Nanobody design against a CBS domain-containing protein from Halobacteriales

The target is a CBS domain-containing protein from Halobacteriales, and the binder is a nanobody of 118 residues. Structures and outcomes here all come from a structure prediction model; nothing has been measured in an assay, and whether any of these designs really binds is unknown. Residues are numbered sequentially along each chain, not by an antibody scheme.

Target sequence: MSEQTVADAMTTPVLTLDEETPIEEAAAAMVDRRIESVLVIDEACRPQGIFTSTDALRVVADAPEEATVAAYMTEDVVTVEADESLTAVAPMMVEEDLGHLPVTGPDGQVTGMLSRTDLTGHLPDVDATPPTPHTD

Starting nanobody sequence: QVQLQESGGGLVQPGGSLRLSCAASGSTSIIRGMGWYRQVPGKERELVATIYRNGDTNFADSARGRFTISRGNAKNTVYLQMNNLKPEDTAVYYCWSLSVGYWLEQTWGQGTQVTVSS

In the predicted complex, the starting design sits on a patch of the target built mostly from loops: residues 13 to 18, 42 to 46, and 106 to 110. From CDR1, the binder's Arg32 forms a salt bridge with the target's Asp18 and rests against Cys45. From CDR2, Thr50 and Tyr52 hydrogen-bond to the target's Asp107, Asn58 lies against that same residue, and Asp56 pairs with the target's Arg46. CDR3 covers the middle. Its Trp96 and Leu98 touch the target's Gln109, Val100 meets Ile41, Trp103 covers Pro13, Val14 and Leu15, and Leu104 fills a spot between Thr16, Cys45 and Val110 while its backbone bonds to that of Val14. Swaps are tried one trial after another on the best design so far, called the template. The starting design is the first template.

Trial 1 is W96S, in CDR3. Per the model, the swap probably lowers affinity for the target, and by a wide margin. In the template, Trp96 lays its broad aromatic face against the target's Gln109. With serine there, the model finds no placement it trusts, so no new contacts can be read. Serine is probably too small to replace that surface. The template is unchanged.

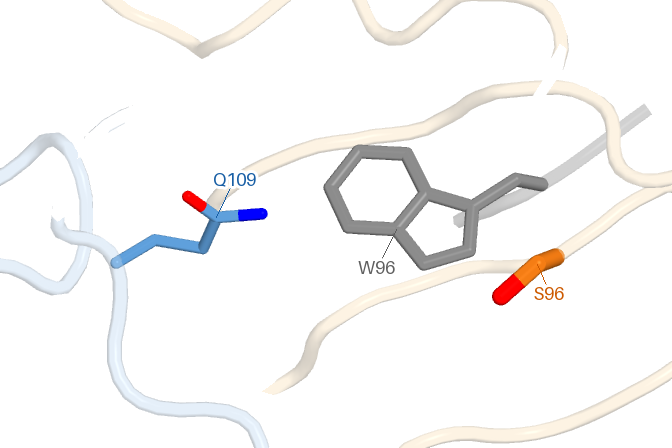
Close-up of W96S, with the old side chain in gray, the new one in orange and the target's Gln109 in blue. Only one of the repeated predictions is pictured each time, with dashes for its possible hydrogen bonds; the text counts only contacts that most of the models share.

Trial 2 joins two CDR3 swaps, L98R + W103F. Against the target, the double variant is predicted to perform far worse than the running best. Leu98 had touched the target's Cys45 and Gln109, and Trp103 had covered Pro13, Val14 and Leu15. The variant's pose is too uncertain to show what replaces those contacts. A charged arginine in place of greasy leucine is a plausible cost, but so is the smaller ring at 103, and this trial cannot separate them. The template stays.

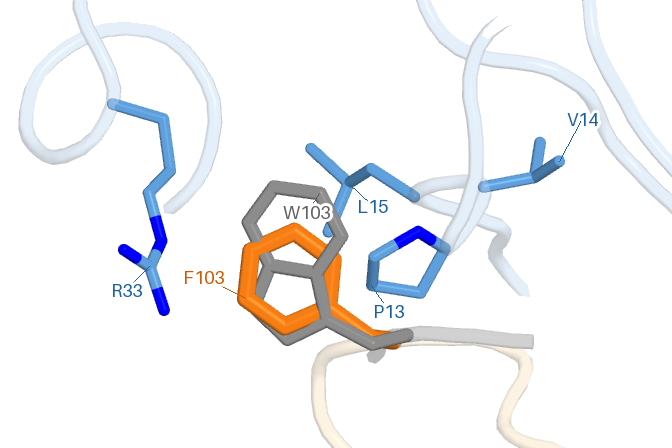
Close-up of W103F, with the target's Pro13, Val14, Leu15 and Arg33 drawn.

Trial 3 is S29D, in CDR1. The swap was evaluated for its effect on binding to the target, and the computed call is neutral. Ser29 makes no lasting contact with the target, and neither does the aspartate that replaces it. The new negative charge probably sits too far from the target to matter much. With no gain to keep, the template still carries Ser29.

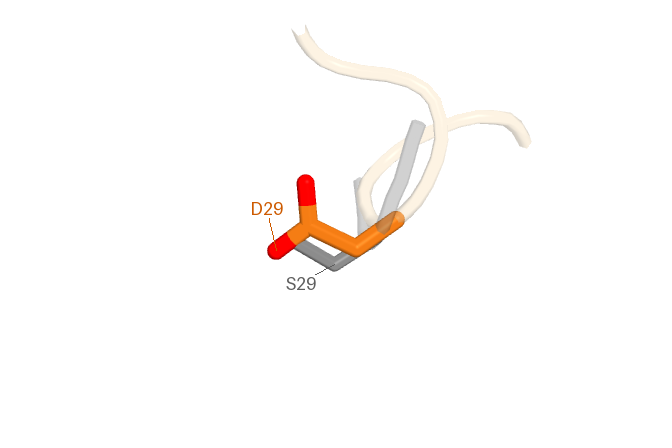
Close-up of S29D, where no target residue is close enough to be drawn.

Trial 4 is N58K, in CDR2. Per the model, this swap probably lowers affinity for the target, and strongly. Asn58 lies against the target's Asp107 in the template. A lysine might be expected to welcome an acidic neighbor, yet the model cannot place the variant with confidence. One inference is that this snug spot suits a neutral side chain better than a long charged one. Asn58 is retained.

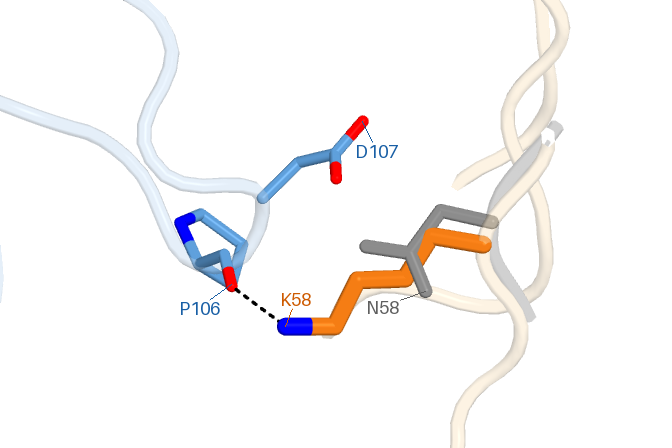
Close-up of N58K, with the target's Pro106 and Asp107 drawn.

Trial 5 returns to the same position with the opposite charge, N58D. Against the target, the N58D variant is predicted to perform far worse than the running best. Aspartate is close to asparagine in size but brings a negative charge up to the target's Asp107, and like charges repel, which probably hurts. Once more there is no trustworthy pose from which to read new contacts. The template keeps asparagine.

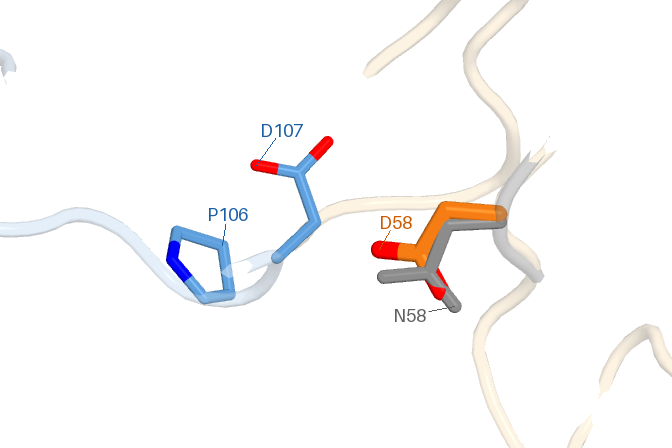
Close-up of N58D, the variant laid onto the earlier design's pose, with the target's Pro106 and Asp107 drawn.

Trial 6 is Y52V, in CDR2. The swap was evaluated for its effect on binding to the target, and the predicted call is strongly unfavorable. Tyr52 does two jobs in the template: it lies against the target's Ala44 and Asp107, and it hydrogen-bonds to Asp107. Valine is smaller and its side chain cannot hydrogen-bond, which probably explains much of the loss, though the variant's own pose is unresolved. Tyr52 remains in the template.

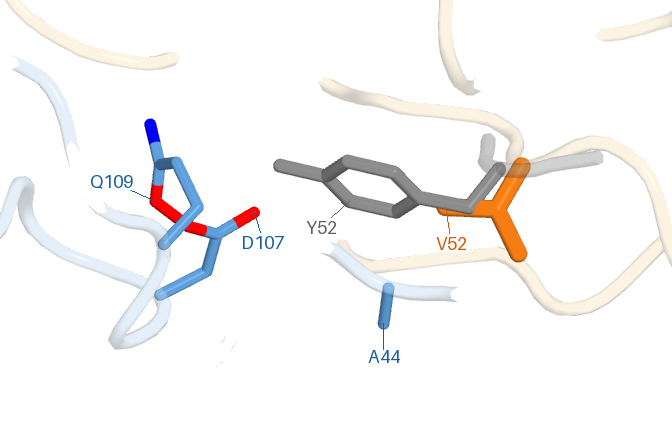
Close-up of Y52V, with the target's Ala44, Asp107 and Gln109 drawn.

Trial 7 is L98I, in CDR3. Per the model, the swap probably boosts affinity for the target. The new isoleucine touches the same two target residues as the leucine did, Cys45 and Gln109, and elsewhere the binder's Glu105 lets go of the target's Pro13. The two side chains are equally greasy and equal in size, differing only in where they branch, so the contacts do not explain the gain. The template now carries L98I.

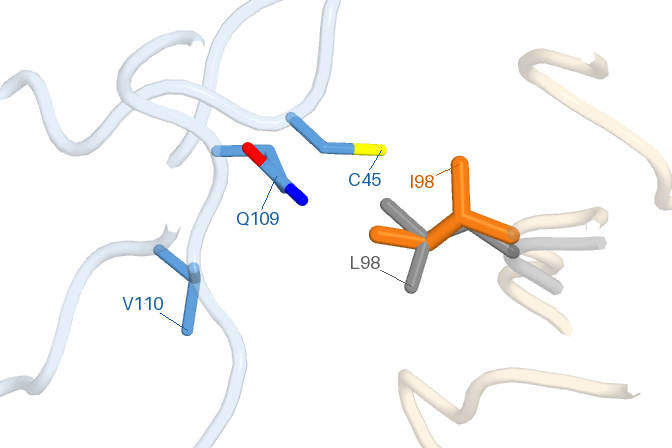
Close-up of L98I, with the target's Cys45, Gln109 and Val110 drawn.

Trial 8 joins D56E in CDR2 with Q106H in CDR3. Against the target, the double variant is predicted to perform better than the running best. Glu56 keeps the salt bridge to the target's Arg46 that Asp56 had made. His106 stays against Thr111, adds contact with Gln109, and its side chain hydrogen-bonds to the backbone of Val110. The binder's Leu47 also comes to rest against Asp107. The visible new contacts at the swapped positions belong to histidine, but the swaps were made together, so neither can be given the credit. Both join L98I in the template.

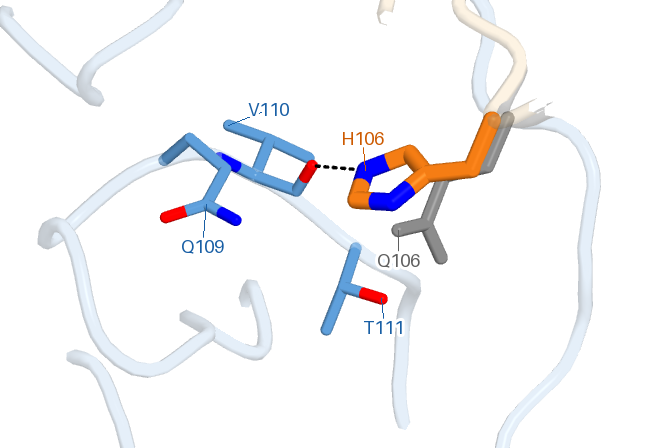
Close-up of Q106H, with the target's Gln109, Val110 and Thr111 drawn.

Trial 9 is T50R + N54F, both in CDR2. The pair was evaluated for its effect on binding to the target, and the model's call is strongly unfavorable. In the template, Thr50 touches and hydrogen-bonds to the target's Asp107, while Asn54 lies against Glu43. Both replacements are much larger, and crowding is a likely problem, but the model settles on no reliable pose and the two swaps cannot be told apart. The template does not change.

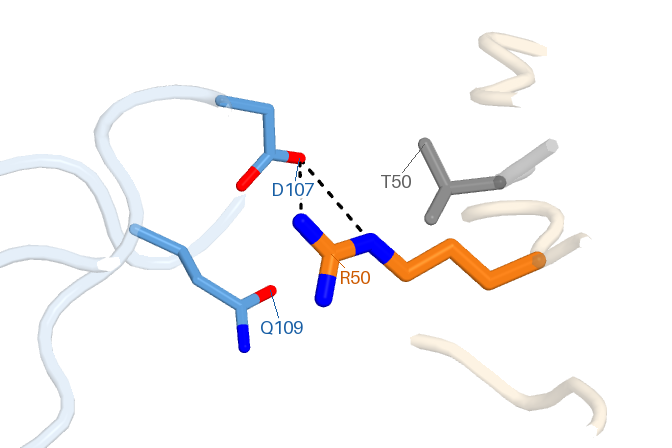
Close-up of T50R, with the target's Asp107 and Gln109 drawn.

Trial 10 is G101D, in CDR3. Per the model, the swap probably boosts affinity for the target. Neither the old glycine nor the new aspartate holds a steady contact with the target. The change shows next door, where the backbone of the binder's Tyr102 gains hydrogen bonds to the target's Thr16 and its side chain comes to rest against Leu17. Glycine is the most flexible residue, so losing it may steady the loop in a useful shape. G101D is carried forward along with L98I, D56E and Q106H.

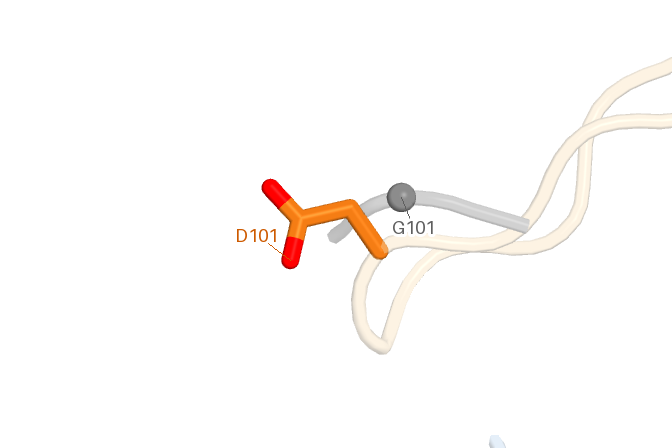
Close-up of G101D, where no target residue is close enough to be drawn.

Trial 11 is R32D, in CDR1. Against the target, the R32D variant is predicted to perform far worse than the running best. Arg32 forms a salt bridge with the target's Asp18 and also rests against Cys45. Aspartate reverses the charge, so attraction to Asp18 probably becomes repulsion. The model offers no dependable pose for the variant. Arg32 stays in the template.

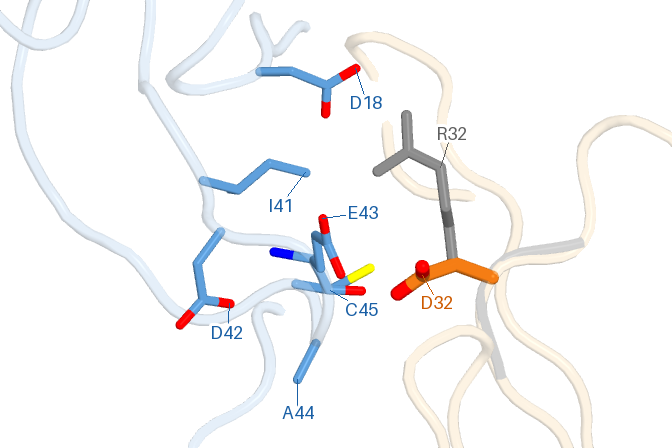
Close-up of R32D, the variant laid onto the earlier design's pose, with the target's Asp18, Ile41, Asp42, Glu43, Ala44 and Cys45 drawn.

Trial 12 is Y52S, in CDR2. The swap was evaluated for its effect on binding to the target, and the computed call is unfavorable, though less severely than for many of the losing swaps so far. Tyr52 had touched the target's Ala44 and hydrogen-bonded to Asp107; Ser52 reaches nothing steadily. Nearby, Tyr37 loses its hydrogen bond to Gln109, Thr50 loses its own to Asp107, and Asn54 leaves Glu43. Serine is polar but probably too short to do the work of tyrosine. The template keeps Tyr52.

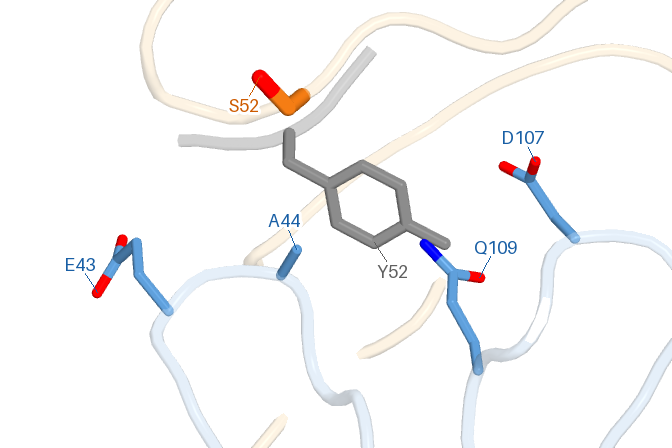
Close-up of Y52S, with the target's Glu43, Ala44, Asp107 and Gln109 drawn.

Trial 13 joins Y52V in CDR2 with L104M in CDR3. Per the model, the pair probably lowers affinity for the target, by a large margin. Val52 still touches the target's Ala44 but has lost the hydrogen bond to Asp107. Met104 keeps all of the leucine's contacts, including the backbone bond to Val14, and adds Ile41. The missing hydrogen bond is a likely part of the cost, but the pair leaves methionine's share unknown. Neither swap is kept.

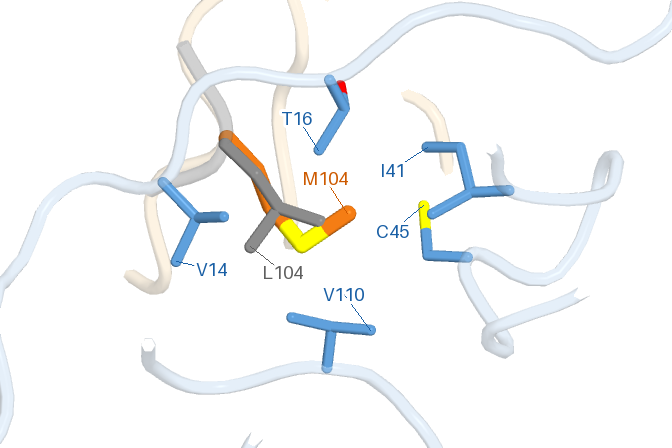
Close-up of L104M, with the target's Val14, Thr16, Ile41, Cys45 and Val110 drawn.

Trial 14 is I98W, in CDR3. Against the target, the I98W variant is predicted to perform far worse than the running best. Trp98 still touches the target's Gln109 but no longer Cys45. The binder's Arg53 gains a salt bridge with Glu43 and Glu105 meets Pro13, yet Tyr37 and Thr50 lose their hydrogen bonds to Gln109 and Asp107, and Tyr102 leaves Ala29. Tryptophan is probably too bulky here and disturbs its neighbors. The template retains Ile98.

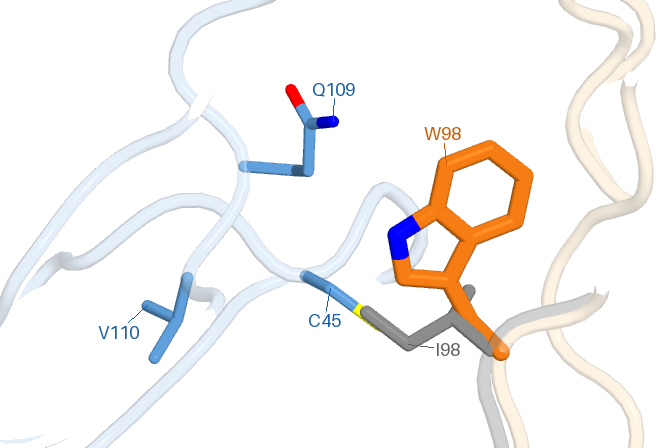
Close-up of I98W, with the target's Cys45, Gln109 and Val110 drawn.

Trial 15 is L104Y, in CDR3. The swap was evaluated for its effect on binding to the target, and the predicted call is strongly unfavorable. Tyr104 keeps the backbone bond to the target's Val14 and contact with Cys45 and Val110, and its side chain even gains a hydrogen bond to the backbone of Val110. But it gives up Thr16, while Tyr37 loses its hydrogen bond to Gln109, and Ile98 and His106 both lose touch with that residue. The larger ring probably crowds a space that leucine fits. Leu104 stays.

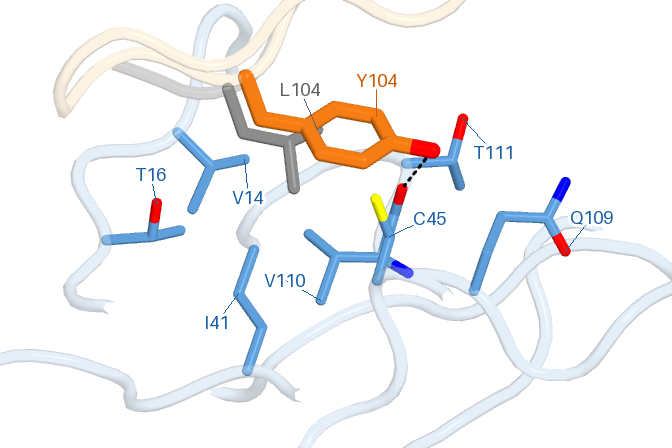
Close-up of L104Y, with the target's Val14, Thr16, Ile41, Cys45, Gln109, Val110 and Thr111 drawn.

Trial 16 is S99N, in CDR3. Per the model, the swap probably does not alter affinity for the target. Neither serine nor asparagine makes a steady contact at this position. Around it, the binder's Asn54 gains a hydrogen bond to the target's Glu43 and Glu105 touches Pro13, while His106 loses Gln109. These small shifts may roughly cancel. The template keeps Ser99.

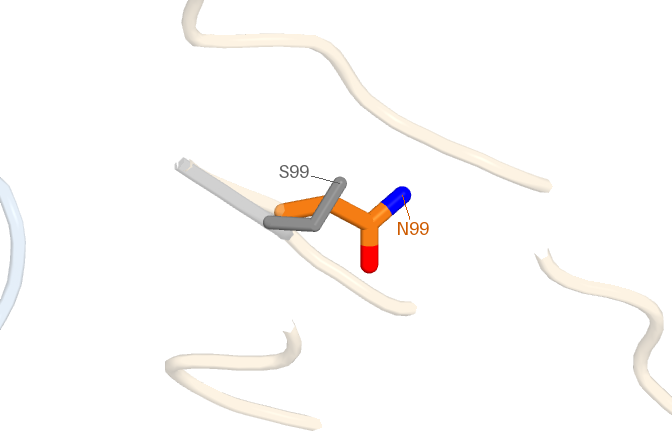
Close-up of S99N, where no target residue is close enough to be drawn.

Trial 17 is L104F, in CDR3. Against the target, the L104F variant is predicted to perform far worse than the running best. Phenylalanine is as greasy as the leucine that sits among the target's Thr16, Cys45 and Val110, so lost greasiness is an unlikely cause. Its bulkier ring is the more likely one, though without a confident pose this remains a guess. The template is unchanged.

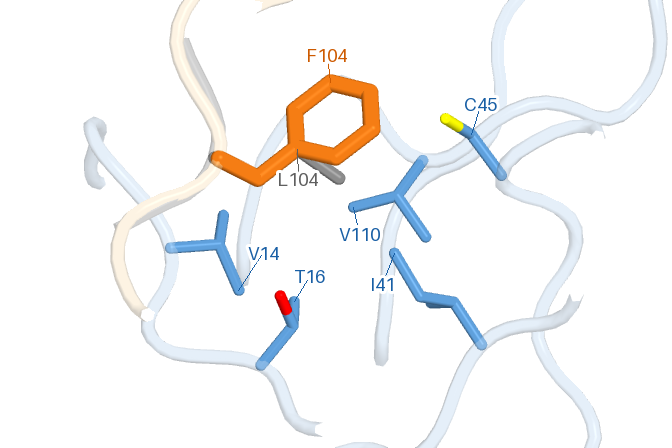
Close-up of L104F, with the target's Val14, Thr16, Ile41, Cys45 and Val110 drawn.

Trial 18 joins R32M in CDR1 with L104K in CDR3. The pair was evaluated for its effect on binding to the target, and the model's call is strongly unfavorable. Met32 cannot form the salt bridge that Arg32 makes with the target's Asp18, and Lys104 puts a charge where leucine had been greasy. Either could do harm, and with no reliable pose the trial does not say which matters more. The template stands.

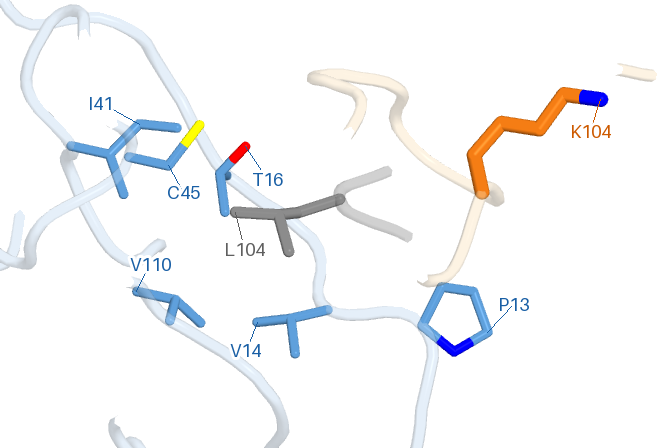
Close-up of L104K, the variant laid onto the earlier design's pose, with the target's Pro13, Val14, Thr16, Ile41, Cys45 and Val110 drawn.

The best design is therefore the starting nanobody with L98I, D56E, Q106H and G101D, and it is predicted to bind far better than the start.

Final nanobody sequence: QVQLQESGGGLVQPGGSLRLSCAASGSTSIIRGMGWYRQVPGKERELVATIYRNGETNFADSARGRFTISRGNAKNTVYLQMNNLKPEDTAVYYCWSISVDYWLEHTWGQGTQVTVSS

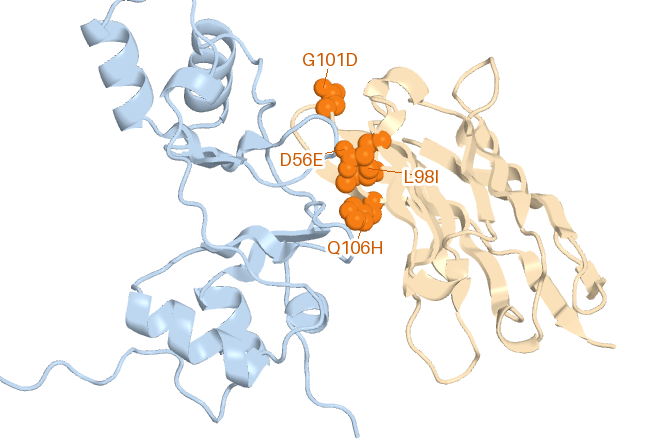
The whole final complex, with the target in pale blue, the binder in pale orange and the side chains that differ from the start shown as orange spheres.

For this target, the predictions favor a binder that keeps a few well-fitted anchors. Position 32 wants a positive charge to meet the target's Asp18; reversing it is costly. Position 52 wants tyrosine, which combines contact with Ala44 and a hydrogen bond to Asp107; neither valine nor serine replaces it. Position 58, also beside Asp107, favors neutral asparagine over either charge. Position 96 wants a broad aromatic side chain against Gln109, not a small polar one.

Position 98 favors a compact, greasy side chain, isoleucine over leucine, and tryptophan is too much; arginine also failed there, but only alongside W103F. Position 104 favors leucine. Both aromatic rings tried there fare badly, while methionine and lysine were tested only in losing pairs. Aspartate at 101 helps without touching the target, a reminder that a loop residue can act through its neighbors. Glutamate at 56, facing Arg46, and histidine at 106, near Val110, are favored together, with their separate shares unknown. Large side chains at 50 and 54 are best avoided as a pair. Positions 29 and 99 hold no steady contact, and the single swap tried at each changes little.